# A nanobody against the enamine deaminase RidA

The surface covered by the nanobody on RidA, an enamine deaminase from Bacilli, consisted of a helix face, the loop preceding it and part of a second helix. It mixed acidic side chains with exposed nonpolar ones.

Target sequence: MAIYQNSIIVNRPLLLISGQTPQIEESIPDLIEDQLDIVIAKIDAILTENNAEISNIAKMNIYITDREYLYAVRSKLSNYLKDTKPAMTLVVVSSLIDPLFKVEMDAAVSL

Starting nanobody: QVQLQESGGGLVQAGGSLRLSCAASGNIYSLVVMGWYRQAPGKEREFVAAIYRGGSTEYADSVKGRFTISRDNAKNTVYLQMNSLKPEDTAVYYCASIIAGYWGQGTQVTVSS

Here is the predicted structure of the unmutated complex.
């Protein structure tokens, strides 16, 4: 089942969320599932700080470093987004700013 | 919102053991990474251990091999088993919801020589 839609019209203020990395303190966990949990939890915390809900997410960009992570990304995002279907870009990149990062995400939220 | 309540602190002689507990409540994403920090008098709060919902753990070098963090996801409870305690482990220990930035009130651990 698709977890995105092709386009969303936003006519409200936007909260733009910078790239959220899978780093906590000085640690970067090795498992893709742990990295995804961190990145998603950071986005969720930013929504909470701004009194926004998951249903307000209009766009997500997801950057991974290997195609093998695709299933994990789609599974974790499907569980997080539930019925919410943002516009979405998911790409495989050569590397992220730290070579230990397997995933990074940013988002735009319609307030 | 996240609520965290520590218990299990106390006075123990060097070489002894203590087990700290942290009862947590909050949404599932605010509890994905839980941990313990500590603060000795006159020092900055420092990282001790973290545990991910999936069971992966991280430890500060100063406690590796002596401390074990664990969690019971069904009870939303995090534990810190502290063995081979040293006087330099004396501190207030704080449970944390690391990503969401919530802290407990702290529990005192005092290790006498």
């Amino acid at each position: 089942m698709a977890i995105y839609q092709n386009s969303i019209i936003v006519n409200r203020p936007l909260l733009l969320i910078s790239g959220q990395t899978p780093q906590i303190e000085e640690s970067i966990p090795d498992l893709i599932e742990d990295q995804l949990d961190i990145v998603i939890a950071k986005i969720d915390a930013i929504l909470t700080e701004n009194n926004a809900e998951i249903s307000n997410i209009a766009k997500m960009n997801i950057y991974i470093t290997d195609r093998e992570y695709l299933y994990a990304v789609r599974s974790k995002l499907s569980n997080y987004l539930k019925d919410t279907k943002p516009a979405m870009t998911l790409v495989v990149v050569s590397s992220l700013i730290d070579p230990l990062f397997k995933v990074e995400m940013d988002a735009a939220v319609s307030l | 919102q996240v609520q965290l309540q520590e218990s299990g602190g106390g006075l123990v002689q060097a070489g002894g053991s203590l087990r700290l507990s942290c009862a947590a409540s909050g949404n599932i994403y605010s509890l994905v990474v839980m941990g313990w920090y500590r603060q000795a008098p006159g020092k900055e709060r420092e990282f001790v251990a973290a545990i991910y919902r999936g069971g992966s753990t991280e430890y500060a070098d100063s406690v590796k091999g002596r401390f074990t963090i664990s969690r019971d996801n069904a009870k939303n409870t995090v534990y810190l088993q502290m063995n081979s305690l040293k006087p330099e482990d004396t501190a207030v220990y704080y449970c944390a919801s690391i990503i969401a930035g919530y802290w407990g009130q702290g529990t005192q651990v005092t290790v006498s020589s």

Residues are numbered sequentially along each chain, without an antibody numbering scheme. The target's loop supplied I24, E25, S27 and P29, its main helix ran through D34, I38 and D44, and the second helix carried Y80.

Nothing was measured in the laboratory: every structure and every outcome was computed. Each variant was made from, and compared with, the best design so far, called the template. All substitutions were in the nanobody.

## 1. Y29S

Y29, in CDR1, lay against the target's I40, D44 and Y80. With serine in its place, the modelled interface deteriorated. S29 kept no steady contact, probably because it was too short to cover the patch that the ring had spanned between the two helices.

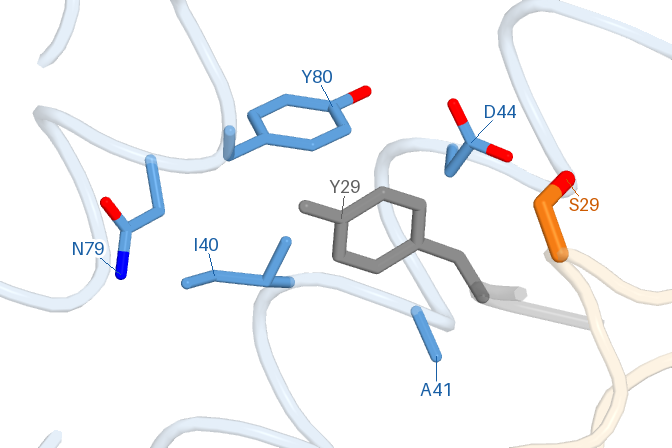
Y29S near target I40, D44 and Y80, with the old side chain gray, the new one orange and target residues blue. Only one of the repeated predictions is pictured each time, with dashes for its possible hydrogen bonds; a bond that most other predictions lack is treated as absent in the text.

## 2. R53W + S56G

In CDR2, R53 sat close to the like charge of target K76, while S56 formed a hydrogen bond with target D34. The pair was predicted to be advantageous and became the template. W53 only grazed target D37, G56 made no lasting contact, and the nanobody's V33 gained packing against target I38. Relief of charge repulsion may have outweighed the lost hydrogen bond, although neither substitution was tested alone.

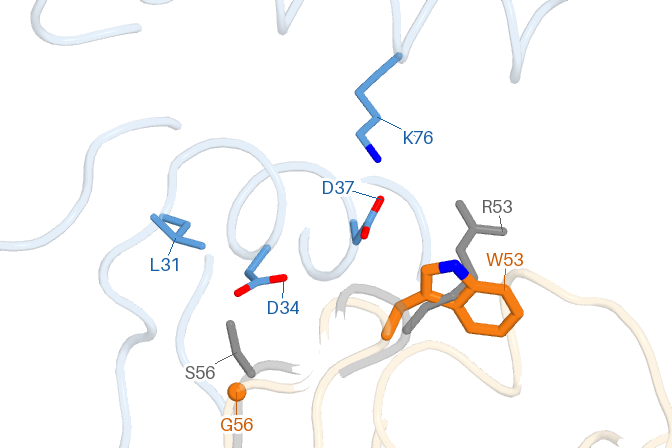
R53W + S56G with target D34, D37 and K76.

## 3. V33I + Y52S + E58D + I99T

These substitutions spanned all three CDRs. On the target, V33 touched I24 and I38; Y52 touched P29, D34 and I38; E58 touched S27; and I99 touched I24, I38, A41 and K42. Computed binding went down sharply, and the variant could not be placed with confidence. Smaller, polar residues at 52 and 99 plausibly stripped the cover from target I38, but individual effects could not be separated.

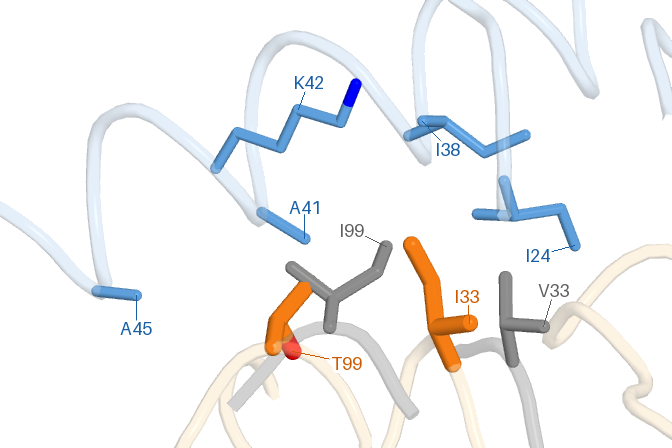
The V33I and I99T substitutions with target I24, I38, A41 and K42.

## 4. I99M

I99, in CDR3, bridged the target's loop at I24 and its helix at I38, A41 and K42. The calculation disfavored methionine. M99 retained only I24 and A41. The nanobody's framework Y37 lost its hydrogen bond to target E25, while its G54 backbone gained one to target D34. A flexible, unbranched chain apparently fitted the space beside I38 less well than isoleucine.

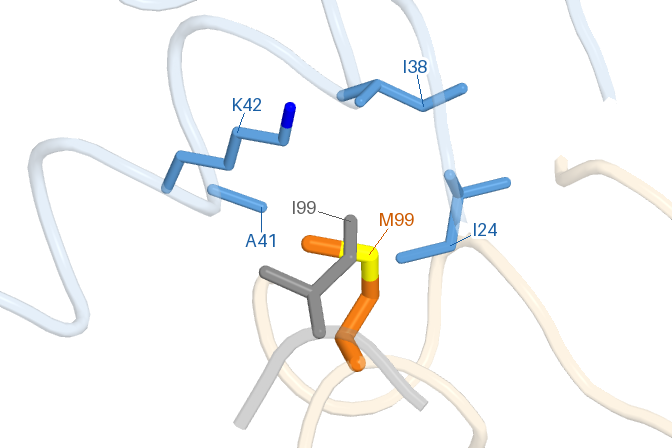
I99M with target I24, I38, A41 and K42.

## 5. V32I + I99L

V32, in CDR1, rested on target D37, and I99 on its four partners in the loop and helix. Together the substitutions were predicted to be severely damaging. I32 added contact with target A41, whereas L99 lost both A41 and I38, keeping I24 and K42. Larger or differently branched side chains may have disturbed a close fit along the helix.

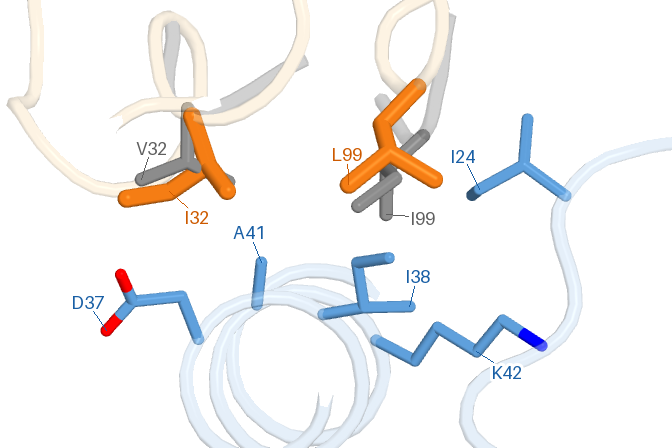
V32I + I99L with target I24, D37, I38, A41 and K42.

## 6. Y52F + G101P

Y52 covered target P29, D34 and I38, while G101 in CDR3 had no steady partner. This variant was expected to reduce affinity. F52 kept the same three neighbors and P101 gained none, so the contacts did not explain the result. Either the missing hydroxyl or proline's restriction of the backbone could have contributed.

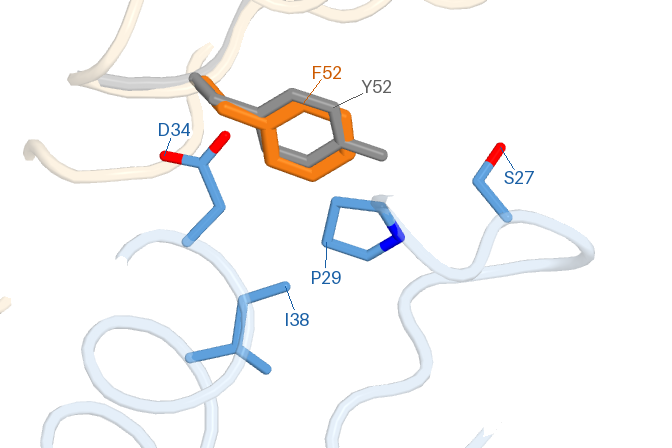
Y52F with target S27, P29, D34 and I38.

## 7. N27Q + Y29F

Both CDR1 residues met target D44, N27 through a hydrogen bond and Y29 through packing that extended to I40 and Y80. Computed binding fell. Q27 merely brushed D44, and F29 held only I40 and Y80. Two conservative changes had thus loosened the hold on one aspartate, a likely cause that could not be assigned to either alone.

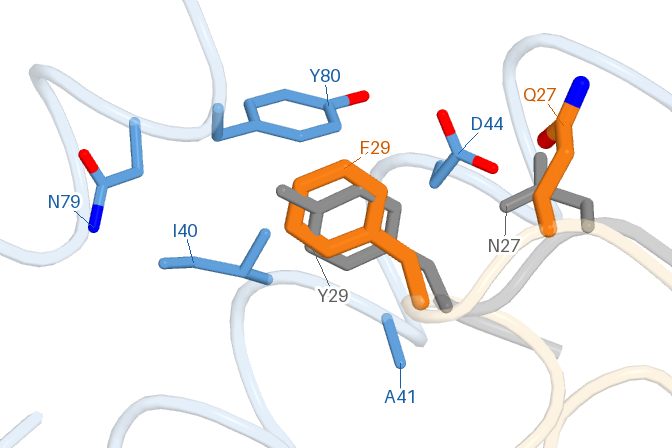
N27Q + Y29F with target I40, D44 and Y80.

## 8. V33K + Y52M + E58S + I99D

V33, Y52 and I99 surrounded target I38, and E58 lay against target S27. The modelled interface deteriorated drastically, leaving no reliable binding orientation. Charges at 33 and 99 were probably costly, since they would have to shed water beside the target's isoleucines, but the other two substitutions may have added to the damage.

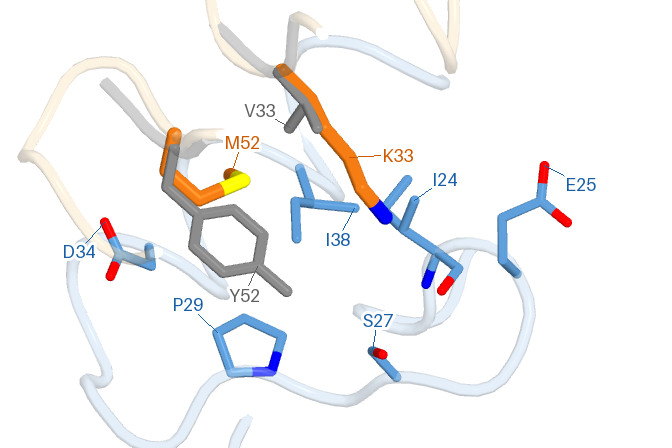
V33K and Y52M near target I24, P29, D34 and I38, with the variant laid onto the template's pose.

## 9. Y29S + V32I + Y52F + E58Y

On the target, Y29 contacted I40, D44 and Y80; V32 contacted D37; Y52 contacted P29, D34 and I38; and E58 contacted S27. The combination was strongly disfavored by the calculation. Positions 32, 52 and 58 kept their partners, but S29 made only a hydrogen bond to target D44. The nanobody's N27 lost its own bond to D44, and V33 left target I38. Reduced packing at 29 probably explained part of the decline.

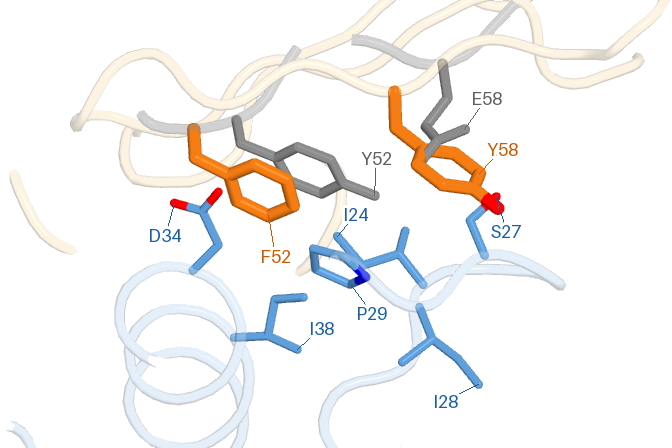
The Y52F and E58Y substitutions with target S27, P29, D34 and I38.

## 10. Y29Q + I99T

Y29 packed against target I40, D44 and Y80, and I99 against target I24, I38, A41 and K42. Making both more polar was predicted to be damaging. Q29 touched A41, D44 and Y80 but missed I40, while T99 kept only I24 and A41. Each had given up contact with an isoleucine of the target helix, suggesting a loss of hydrophobic burial.

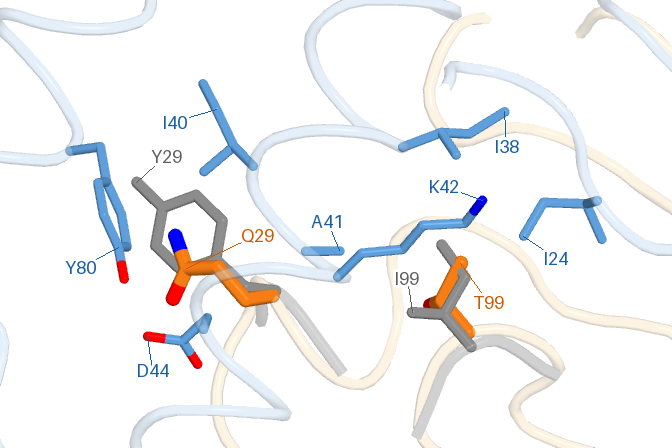
Y29Q + I99T with target I24, I38, I40, A41, D44 and Y80.

## 11. Y29K

The ring of Y29 bordered acidic D44 as well as I40 and Y80 on the target. With lysine there, computed binding went down. K29 formed a salt bridge with D44 and still touched Y80, but lost I40. Elsewhere, the nanobody's F47 gained contact with target E25, while N27 lost its bond to D44 and V33 its packing on I38. An exposed ion pair, competing with water, apparently could not repay these losses.

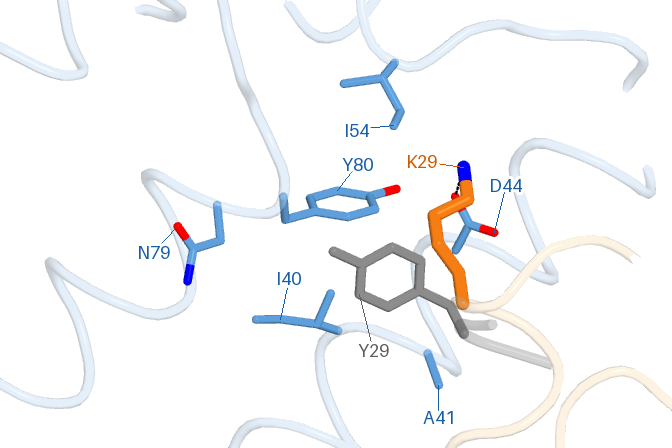
Y29K with target I40, D44 and Y80.

## 12. I99L

Here I99, with its contacts to target I24, I38, A41 and K42, was the only residue changed. Leucine was expected to reduce affinity. L99 again kept only I24 and K42, although the G54 backbone gained a bond to target D34. Since the two residues are isomers, shape was the likely cause. The larger decline in variant 5 suggested that V32I had carried a further cost there.

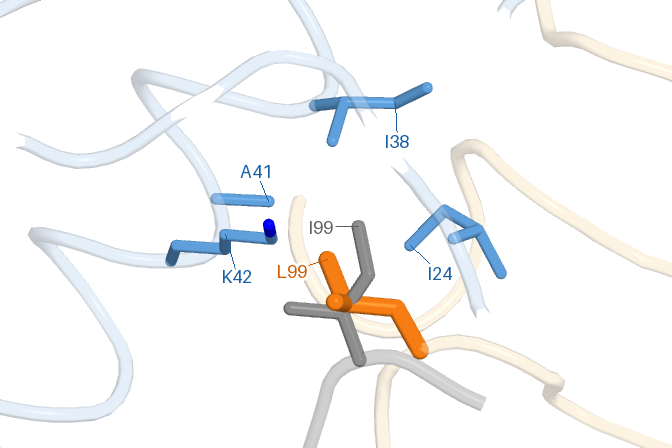
I99L with target I24, I38, A41 and K42.

## 13. I98N

I98, in CDR3, made only glancing contact with target I24. The modelled interface deteriorated with asparagine. N98 remained just as marginal, neighboring I99 lost target K42, and the G54 backbone gained a bond to target D34. These shifts offered no clear explanation, though a hydrophobic residue at 98 may have helped to support the CDR3 loop.

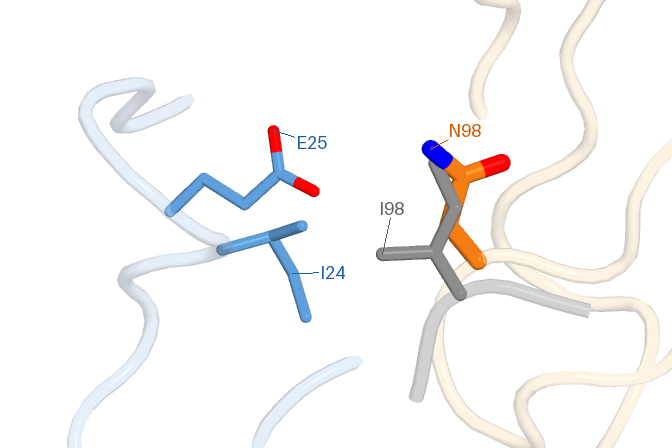
I98N with target I24 and E25.

## 14. Y29I

This variant replaced the aromatic ring that lay on target I40, D44 and Y80 with an aliphatic chain. It was predicted to be tolerated, with essentially no change, and the template was retained. I29 kept all three contacts and added A41, while the nanobody's N27 lost its bond to D44. Unlike serine, glutamine or lysine, isoleucine still covered I40, suggesting that nonpolar bulk mattered more than aromaticity.

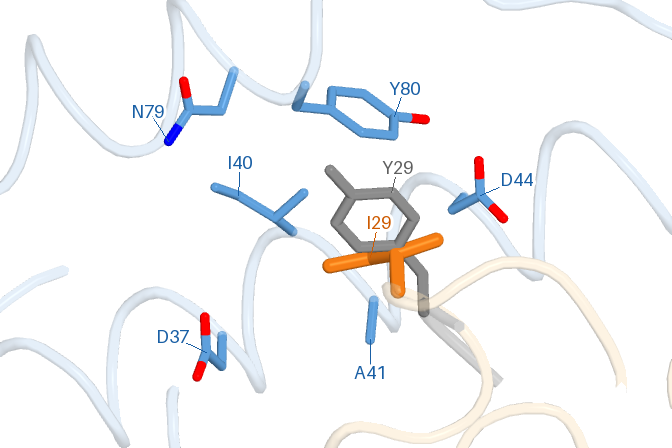
Y29I with target I40, A41, D44 and Y80.

## 15. G54S

G54, in CDR2, lay at the very edge of contact with target D34. Computed binding went up with serine, and this variant became the template. S54 formed a hydrogen bond with D34, although the nanobody's V33 lost contact with target I38. A small hydroxyl donor seemed well suited to the carboxylate, supplying a partner like the one removed with S56.

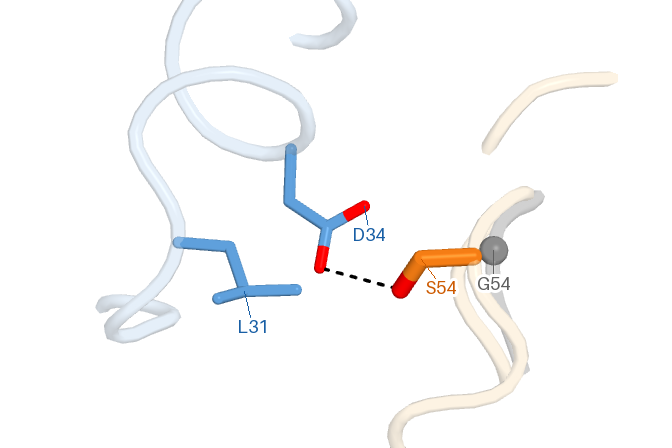
G54S with target L31 and D34.

## 16. T57A + I98L + A100T + G101K

T57 in CDR2 and G101 in CDR3 had no steady partners, I98 skimmed target I24 and E25, and A100 skimmed target A45. The set was favored by the calculation and carried forward as the template. L98 packed against I24, K101 lightly approached E25, and A57 and T100 made no steady contact.

Elsewhere, Y29 gained target A41, V33 regained target I38, and S54 added a backbone hydrogen bond to target D34. Y37 lost its bond to target E25, and I99 lost target I24 and K42. The nanobody may have settled more closely onto the helix, with L98 taking over I24, but no single substitution could be credited.

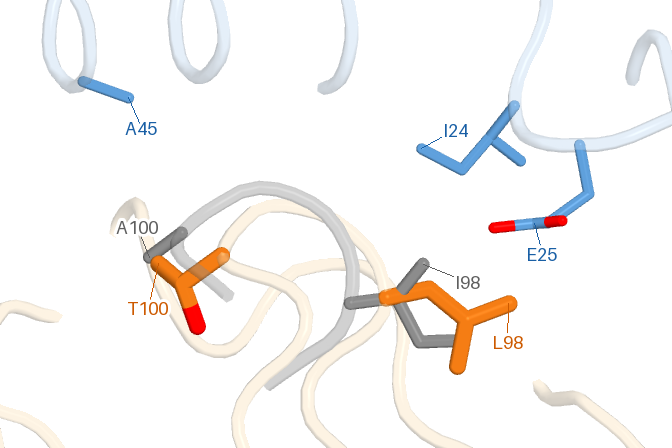
The I98L and A100T substitutions with target I24, E25 and A45.

## 17. Y29F + Y52W + E58Q + L98M

On the target, Y29 now touched I40, A41, D44 and Y80; Y52 touched P29, D34 and I38; E58 touched S27; and L98 touched I24. The variant was expected to reduce affinity, and the template stood. F29 kept its partners, W52 additionally reached I24 and S27, Q58 formed a hydrogen bond with S27, and M98 shifted from I24 to E25. The added contacts did not explain the decline, though crowding by tryptophan or the loss of leucine's packing might have.

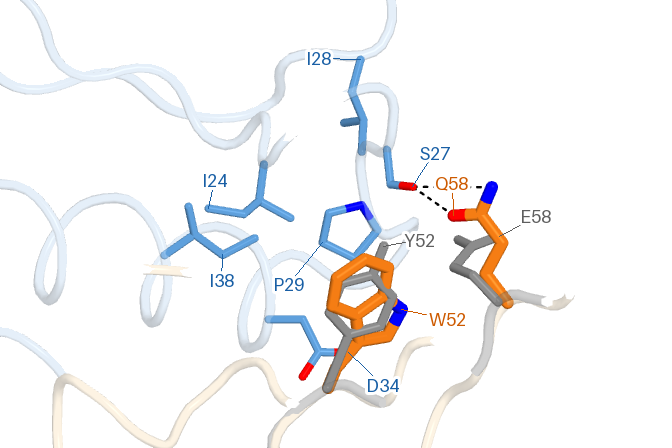
The Y52W and E58Q substitutions with target I24, S27, P29, D34 and I38.

## The resulting design

Variant 16 was the best overall, carrying R53W + G54S + S56G + T57A + I98L + A100T + G101K. Its interface was modelled with confidence, and its predicted binding was far better than that of the starting nanobody.

Final nanobody: QVQLQESGGGLVQAGGSLRLSCAASGNIYSLVVMGWYRQAPGKEREFVAAIYWSGGAEYADSVKGRFTISRDNAKNTVYLQMNSLKPEDTAVYYCASLITKYWGQGTQVTVSS

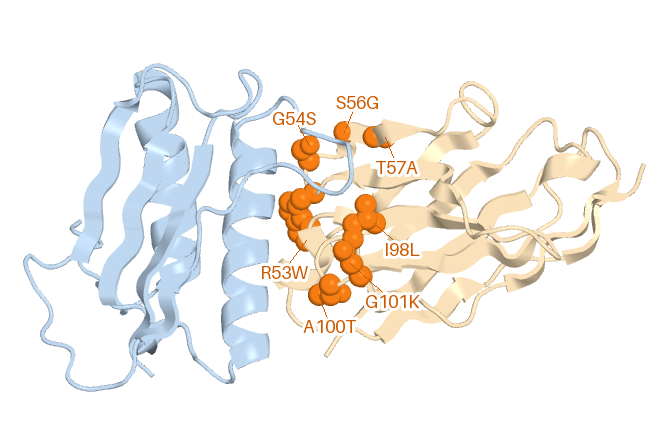
The final complex, with the target pale blue, the nanobody pale orange and side chains that differ from the start as orange spheres.

## What the predictions favored on this surface

The predictions favored well-fitted nonpolar cover for the target helix. The nanobody's V33, Y52 and I99 enclosed target I38, and every replacement at 99 that yielded a reliable pose lost that contact, even leucine. Position 29 called for a bulky, hydrophobic side chain over target I40 and Y80, either tyrosine or isoleucine. Compact valine at 32 suited the space beside target D37, and leucine at 98 covered target I24.

Around this core, small neutral donors served the target's aspartates: S54 at D34 and N27 at D44. E58 rested on target S27. The favored designs also lacked a positive charge at 53, near target K76, although that change was never isolated.

The calculations argued against small or polar residues at 29, asparagine at 98, reshaping I99, and combinations that put polar or charged groups around target I38. An extra salt bridge or hydrogen bond did not rescue predicted binding in variants that had given up this close packing.